Client: The target is the delta subunit of DNA polymerase III from Rhodobacterales, possibly just one domain, and the binder is a nanobody. What is the site like?

Target sequence: MHDLLGLIATINRPRLLVSAARFGAESYDRALHLCRLIGGERPPRFGEAILRLIELESAIEQARVNGAGDYSPARHVAVLSALLGEARLLRAASRLQAVRG

Starting nanobody: DVQLVESGGGLVQPGGSLRLSCAASGFTFSDYLMGWFRQAPGKEREFIGAILVSIGRPFYAVSEWGRFTISRDNSKNTLYLQMNSLRPEDTAVYYCAAIRRNDLGYYVDFKYWGQGTLVTVSS

Here is the predicted structure of the unmutated complex.
Amino acid sequence: MHDLLGLIATINRPRLLVSAARFGAESYDRALHLCRLIGGERPPRFGEAILRLIELESAIEQARVNGAGDYSPARHVAVLSALLGEARLLRAASRLQAVRG
Amino acid sequence: DVQLVESGGGLVQPGGSLRLSCAASGFTFSDYLMGWFRQAPGKEREFIGAILVSIGRPFYAVSEWGRFTISRDNSKNTLYLQMNSLRPEDTAVYYCAAIRRNDLGYYVDFKYWGQGTLVTVSS
């Protein structure tokens, strides 16, 4: 599969982080949260947003694995929650596009 | 402007290895999602995997994991496909492809393609 959902599916993290991220994704709002995570003044398109979140999440995960002193579990959960939220928005947009066929 | 040129294809025996290269020019390499595809005679083009060039993180199609490795060298603007344990079923024309990250929509719709390089796996 070569869609963005396939890229997200390769992310494998500890169960507690994933559980917390699923919970956080229920209250994710891209207008409120996305720019605080990735910077900028406007939320980028779904594809770019997902790639920026993957880049950010990868750096945070490397800090977790390496035991870096600046690792924040709360920030990691926030970024994973946003990634799950953006994936949900992408799936909804894909279904709408297919229905218009 | 944007150009992708594959190389490294050829004839190889079953069980052998081959490294394909994709030289990219005419763009800022790190701004792209890049991918590898192949097309065997009479078959549809098949996705192998992609790489987020900015951080070098690969993503693979489920059917290709374990034998193929995607990597990149930013200093050479070059994408690689390392293929190991090759089988006759891997015989195909191999293509690299690119899409600018800002052009991503709902699907990864690669905009730029190379001409392809032929890999033949045969005794």
């Amino acid at each position: 599969m070569h869609d963005l959902l396939g890229l997200i599916a390769t992310i494998n993290r500890p169960r507690l982080l994933v559980s917390a991220a699923r919970f956080g994704a229920e209250s994710y709002d891209r207008a409120l949260h996305l720019c605080r995570l990735i910077g900028g003044e406007r939320p980028p398109r779904f594809g770019e947003a997902i790639l920026r979140l993957i880049e950010l999440e990868s750096a945070i995960e490397q800090a977790r694995v390496n035991g870096a002193g600046d690792y924040s579990p709360a920030r990691h959960v926030a970024v994973l929650s946003a990634l799950l939220g953006e994936a949900r928005l992408l799936r909804a947009a894909s279904r709408l596009q297919a229905v218009r066929g | 402007d944007v150009q992708l040129v594959e190389s490294g294809g050829g004839l190889v025996q079953p069980g052998g290895s081959l490294r394909l290269s994709c030289a990219a020019s005419g763009f800022t390499f790190s701004d792209y999602l890049m991918g590898w595809f192949r097309q065997a005679p009479g078959k549809e083009r098949e996705f192998i995997g992609a790489i987020l060039v900015s951080i070098g993180r690969p993503f693979y199609a489920v059917s290709e994991w374990g034998r193929f490795t995607i990597s990149r060298d930013n200093s050479k603007n070059t994408l690689y496909l390392q293929m190991n344990s090759l089988r006759p079923e891997d015989t195909a024309v191999y293509y690299c492809a690119a899409i600018r990250r800002n052009d991503l929509g709902y699907y990864v719709d690669f905009k730029y393609w190379g001409q392809g390089t032929l890999v033949t796996v045969s005794s």

Consultant: It is mostly helical, with hydrophobic side chains beside charged ones. All structures and binding outcomes here come from computed predictions, not measurements. Numbering runs sequentially along each chain, without an antibody scheme.

Client: The first trial makes two CDR3 swaps, Arg101→Lys and Tyr106→Asn. What happens?

Consultant: The predicted effect is positive, and this becomes the running best. Lys101 keeps arginine's salt bridge to target Glu55 and its contact with target Leu51. Tyr106 lies against target Phe46, Leu90, Ala93 and Gln97, while the smaller Asn106 retains only Phe46 and Ala93. Elsewhere, binder Asn102 gains a hydrogen bond to target Arg52, and target Asp3 trades contact with binder Val108 for binder Phe59.

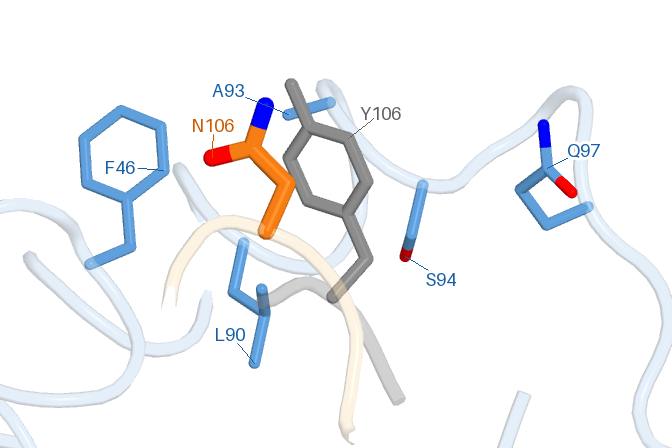
Tyr106→Asn, with the old side chain gray, the new one orange, and target Phe46, Leu90, Ala93, Ser94 and Gln97 blue. The close-ups each come from a single predicted structure, whose polar contacts are dashed; the discussion ignores those that don't recur across predictions.

Client: What about Leu104→Lys with Phe110→Asn, also in CDR3?

Consultant: The predicted effect is negative, so neither is kept. Leu104 rests against target Leu4, Gly47 and Leu51, while Phe110 has no consistent target contact. The variant cannot be placed reliably, but a charge may suit that greasy patch poorly.

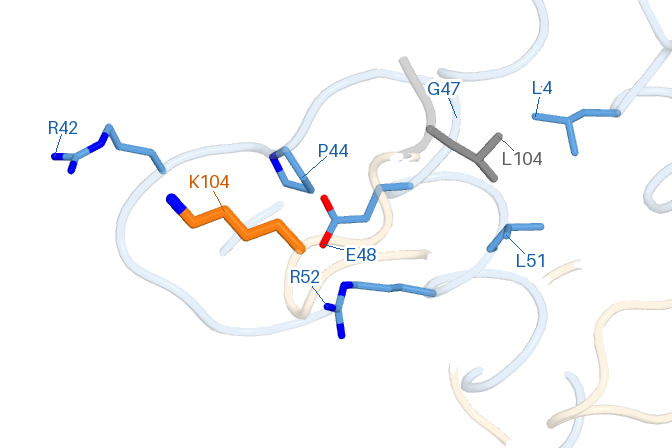
Leu104→Lys, laid onto the earlier pose, near target Leu4, Gly47 and Leu51.

Client: And Phe59→Met in CDR2 with Gly105→Glu in CDR3?

Consultant: This pair has a large negative predicted effect. In the running best, Phe59 meets target Asp3, Gly6 and Leu7, and Gly105 forms a backbone-to-backbone hydrogen bond with target Gly47. The new contacts are uncertain; losing either the flat ring or glycine's flexibility could matter.

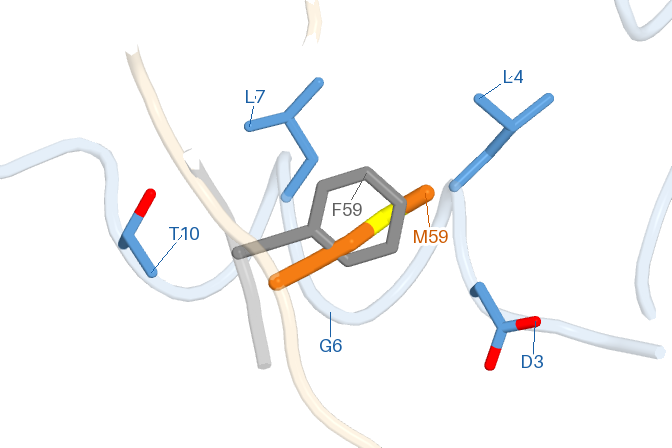
Phe59→Met near target Asp3, Gly6 and Leu7.

Client: How do Asn102→His and Tyr107→Phe fare in CDR3?

Consultant: Their predicted effect is positive, and both carry forward. Asn102 touches target Glu48 and hydrogen-bonds to target Arg52. His102 instead bonds to that glutamate and makes a backbone hydrogen bond with target Arg45. Phe107, lacking tyrosine's hydroxyl, keeps target Gln97 but loses target Met1, and binder Phe59 leaves target Asp3. The new bonds may explain the gain, though neither swap is isolated.

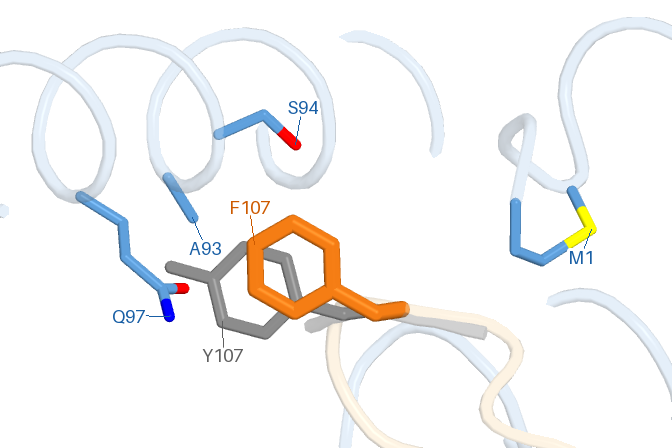
Tyr107→Phe near target Met1 and Gln97.

Client: What follows from Phe59→Val with His102→Lys?

Consultant: A negative predicted effect, leaving the running best unchanged. Val59 still reaches target Gly6 and Leu7, but Lys102 only grazes target Arg45 and Glu48, without histidine's hydrogen bonds. The nanobody also shifts, so its Leu52 loses packing against target Leu7, and its Ser54 against target Glu55. A positive charge near the glutamate seems insufficient.

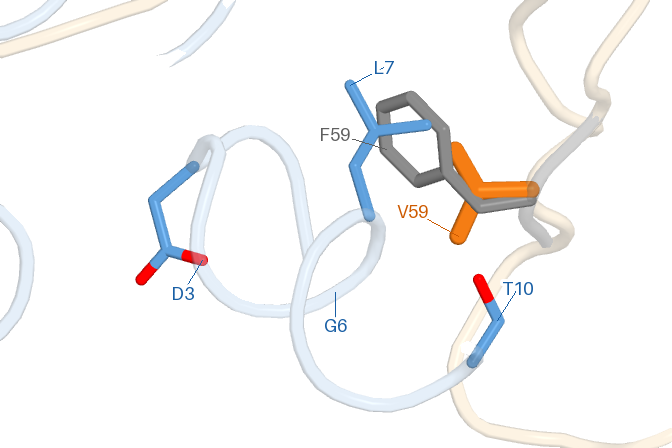
Phe59→Val near target Gly6 and Leu7.

Client: And Lys101→Ser with Asn106→Glu?

Consultant: The predicted effect is strongly negative, and no dependable pose emerges. Serine is short and neutral, so it cannot replace the salt bridge to target Glu55. Asn106 only skims the surface around target Phe46 and Leu90, where a charge may be unwelcome.

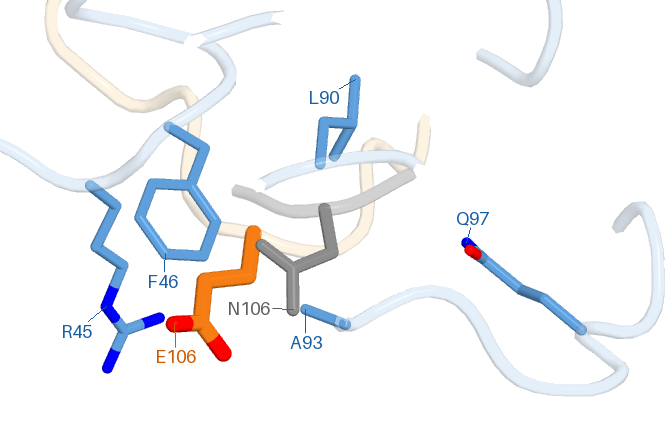
Asn106→Glu near target Phe46, Leu90 and Ala93.

Client: What do the CDR3 swaps Asp103→Arg and Phe107→Trp do?

Consultant: Their predicted effect is negative by a wide margin. Asp103 has a backbone hydrogen bond with target Arg45, and Phe107 leans on target Gln97. The variant's placement is unresolved, so repulsion between arginines and crowding by tryptophan are only possibilities.

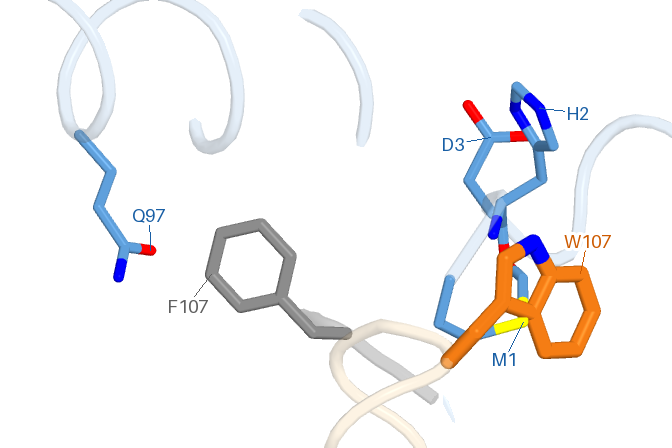
Phe107→Trp, laid onto the earlier pose, near target Met1, His2, Asp3 and Gln97.

Client: How about Arg57→Tyr in CDR2 with Lys101→Arg?

Consultant: The effect is predicted to be strongly negative. Arg57 contacts target Leu7 but sits near the like charge of target Arg13, which tyrosine might be expected to relieve. Arginine at 101 can bridge to target Glu55, as lysine does. With no trustworthy new pose, the contacts don't explain a drop this large.

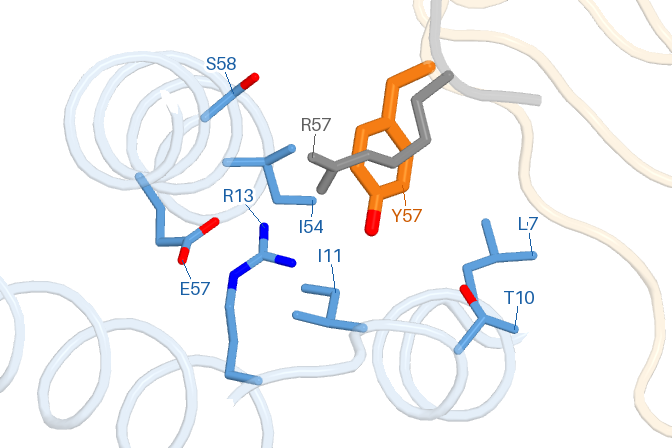
Arg57→Tyr near target Leu7 and Arg13.

Client: Suppose Lys101→Arg comes with Val108→Gly in CDR3?

Consultant: That gives a large negative predicted effect. Arg101 preserves the contacts with target Leu51 and Glu55, but where Val108 nestles against target Leu4, Gly108 merely brushes target Met1. Lost hydrophobic packing plausibly contributes, and a new hydrogen bond from binder Asn106 to the backbone of target Phe46 does not compensate.

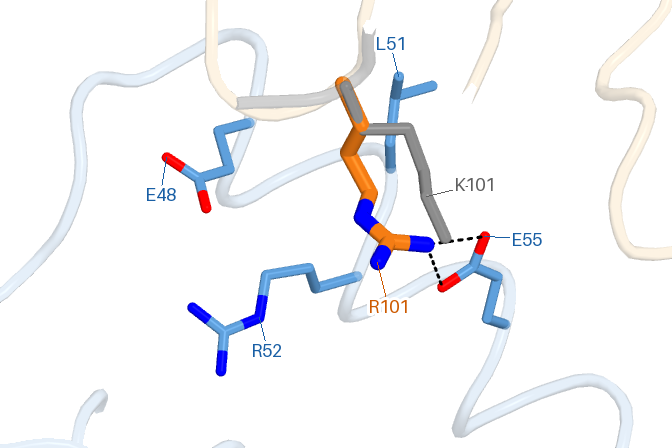
Lys101→Arg near target Glu48, Leu51, Arg52 and Glu55.

Client: What about Leu33→Tyr in CDR1 with Gly105→Asp?

Consultant: The predicted effect is sharply negative, with no reliable placement. Leu33 lies at the fringe of target Leu4 and Leu51, where tyrosine may be too bulky. Aspartate adds a charged side chain where Gly105 bonds to the backbone of target Gly47, perhaps hindering that close approach.

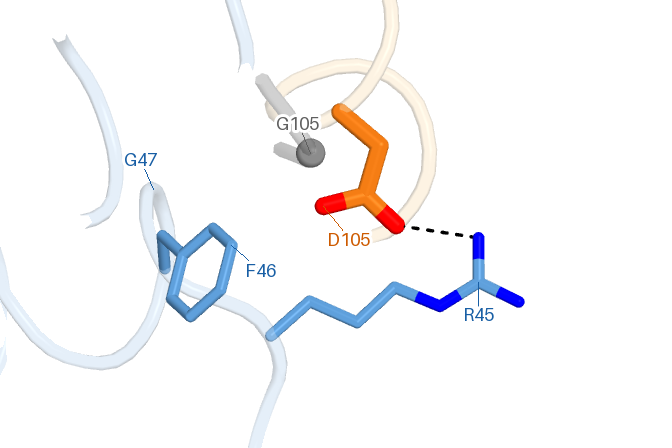
Gly105→Asp near target Arg45, Phe46 and Gly47.

Client: And Leu52→Lys in CDR2 with Val108→Leu?

Consultant: Here too the predicted effect is strongly negative. Binder Leu52 sits among target Leu7, Leu51 and Ile54, and Val108 against target Leu4. The new geometry is uncertain, but burying lysine among hydrophobic residues is probably costly, and the larger leucine may fit less well.

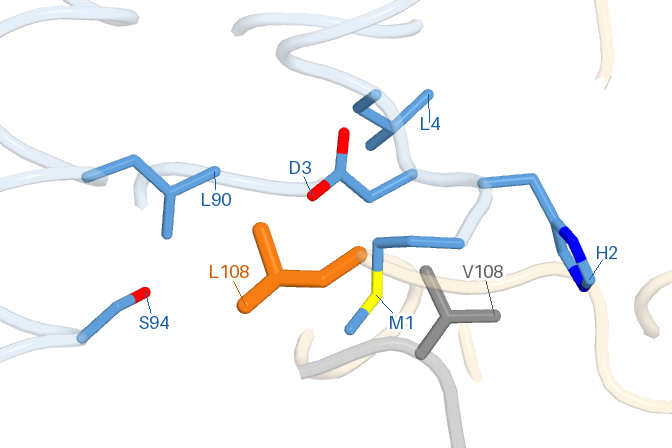
Val108→Leu near target Leu4 and Leu90.

Client: What comes of Ser54→Gly and Pro58→Ser, both in CDR2?

Consultant: A large negative predicted effect, without a convincing pose. Ser54 hydrogen-bonds to target Glu55, while Pro58 hardly reaches target Thr10. The swaps remove a hydroxyl at one position and a rigid ring at the other, possibly loosening the loop.

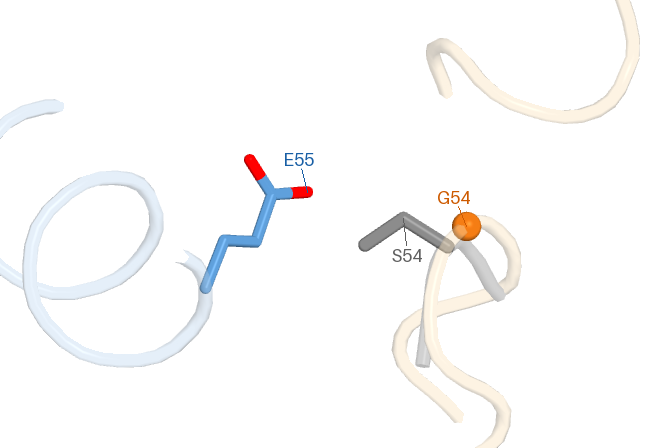
Ser54→Gly beside target Glu55.

Client: How does Asp103→Asn with Leu104→Gln turn out?

Consultant: Its predicted effect is heavily negative, and the new contacts cannot be trusted. Asn103 could in principle keep the backbone bond to target Arg45, but it lacks the complementary charge. Gln104 brings a polar amide where leucine covers target Gly47 and Leu51. Either could hurt.

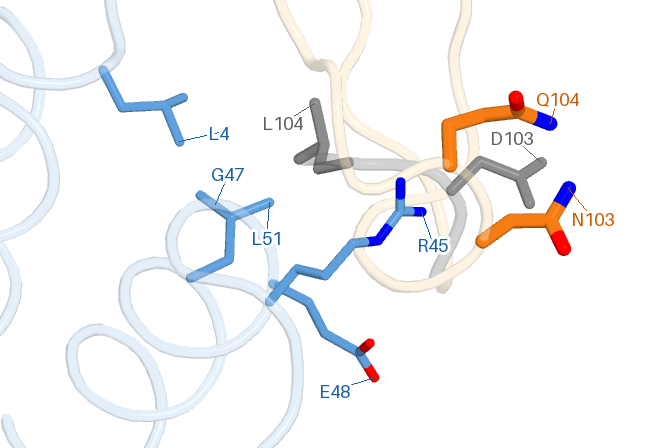
Leu104→Gln and Asp103→Asn, laid onto the earlier pose, near target Arg45, Gly47 and Leu51.

Client: What does Lys101→Arg do alone?

Consultant: The predicted effect is negative, so lysine stays. Both residues touch target Leu51 and form the salt bridge to target Glu55, but arginine also brings its charge close to target Arg52. That repulsion may be why lysine fares better.

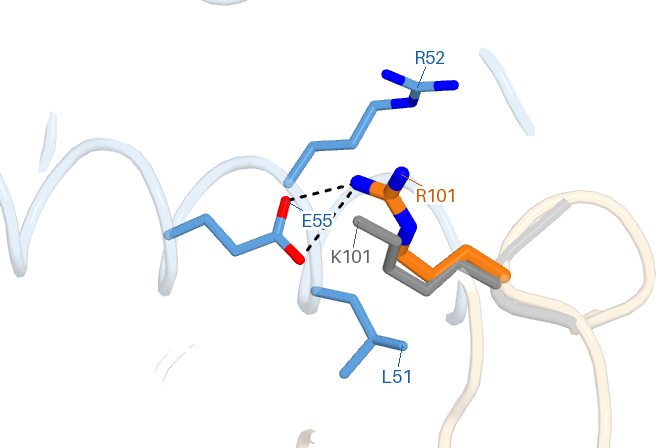
Lys101→Arg near target Leu51, Arg52 and Glu55.

Client: And Ser54→His with Leu104→Tyr?

Consultant: Together they have a strongly negative predicted effect. Rings replace the small serine bonded to target Glu55 and the leucine against target Gly47 and Leu51. Crowding is plausible, though there is no firm pose to show it.

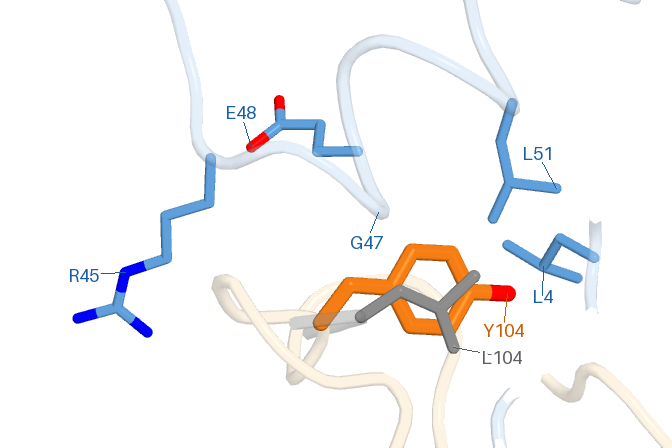
Leu104→Tyr near target Gly47, Glu48 and Leu51.

Client: What about Lys101→Arg with Leu104→Asn?

Consultant: The predicted effect is negative and large, with the placement unclear. Arginine alone costs less and keeps the bridge to target Glu55. This suggests further harm from polar asparagine replacing leucine beside target Leu51.

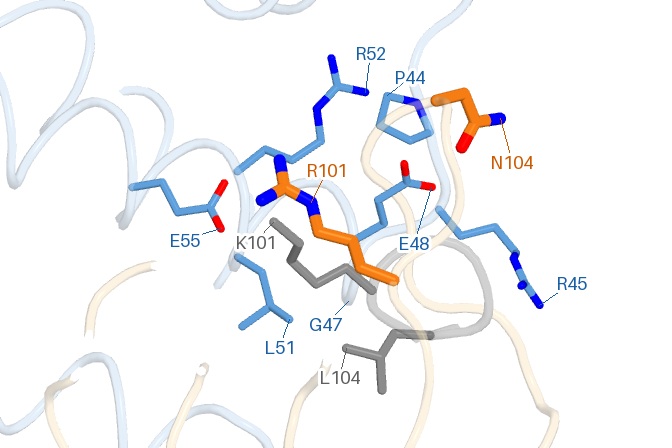
Lys101→Arg and Leu104→Asn, laid onto the earlier pose, near target Gly47, Leu51 and Glu55.

Client: And Leu104→Val?

Consultant: The predicted effect is positive, and valine joins the running best. It keeps leucine's contacts with target Gly47 and Leu51 and adds a backbone-to-backbone hydrogen bond with target Glu48. A shorter side chain that is still hydrophobic probably lets the main chains draw closer.

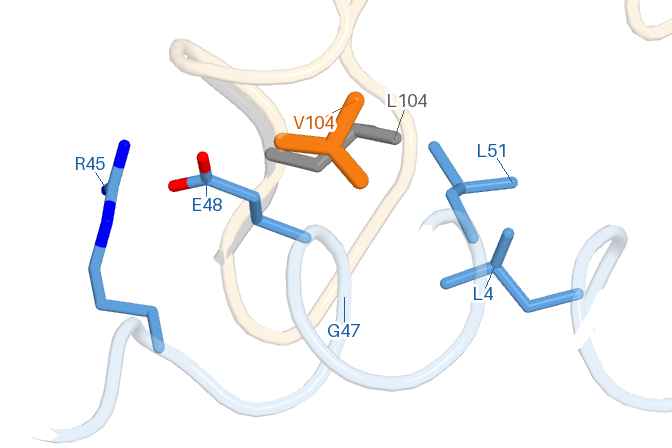
Leu104→Val near target Gly47, Glu48 and Leu51.

Client: How do Lys101→Ile and Gly105→Glu fare?

Consultant: They have a large negative predicted effect and are not kept. Ile101 touches target Glu48, Leu51 and Arg52 but forfeits the salt bridge to target Glu55. Glu105 retains the backbone bond to target Gly47 and gains a salt bridge to target Arg45. Meanwhile, binder Asp103 loses its bond to that arginine, and binder Phe59 loses target Gly6. The new bridge apparently cannot repay these losses.

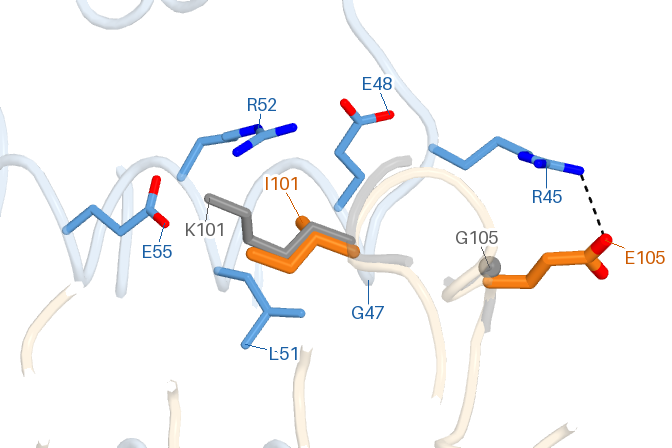
Lys101→Ile and Gly105→Glu near target Arg45, Gly47, Leu51 and Glu55.

Client: Which design ranks highest overall?

Consultant: The one carrying Arg101→Lys, Asn102→His, Leu104→Val, Tyr106→Asn and Tyr107→Phe. It ranks far above the start, and its interface is predicted with moderate confidence.

Its sequence: DVQLVESGGGLVQPGGSLRLSCAASGFTFSDYLMGWFRQAPGKEREFIGAILVSIGRPFYAVSEWGRFTISRDNSKNTLYLQMNSLRPEDTAVYYCAAIRKHDVGNFVDFKYWGQGTLVTVSS

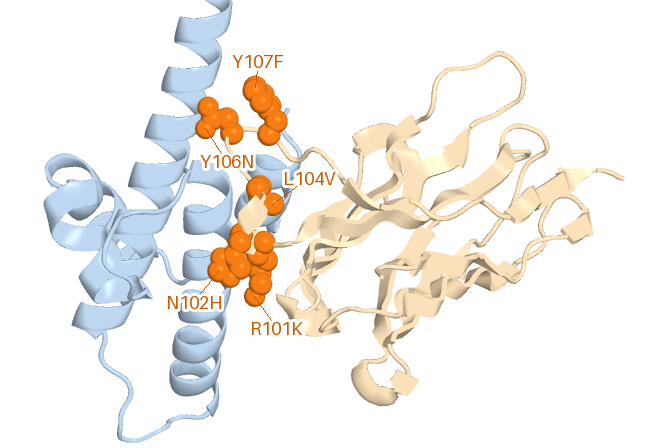
The final complex, with the target pale blue, the binder pale orange and side chains that differ from the start as orange spheres.

Client: So what does this target want from a binder?

Consultant: The predictions favor an interface carried by CDR3 and CDR2. Single swaps give the clearest preferences: lysine over arginine at binder position 101, facing target Glu55, and valine over leucine at 104, against target Gly47 and Leu51.

Paired swaps make the rest less certain. In CDR3, the predictions favor His102, Asp103 and Gly105 hydrogen-bonding along the target stretch from Arg45 to Glu48, with Val108 covering target Leu4. In CDR2, they favor hydrophobic Leu52 and Phe59 around target Leu7, with Arg57 retained alongside, and a small hydrogen-bonding Ser54 at target Glu55.

They disfavor charged, polar or bulky aromatic residues at binder position 104, a charge at 52, acids at 105, glycine at 108, and giving up the salt bridge at 101.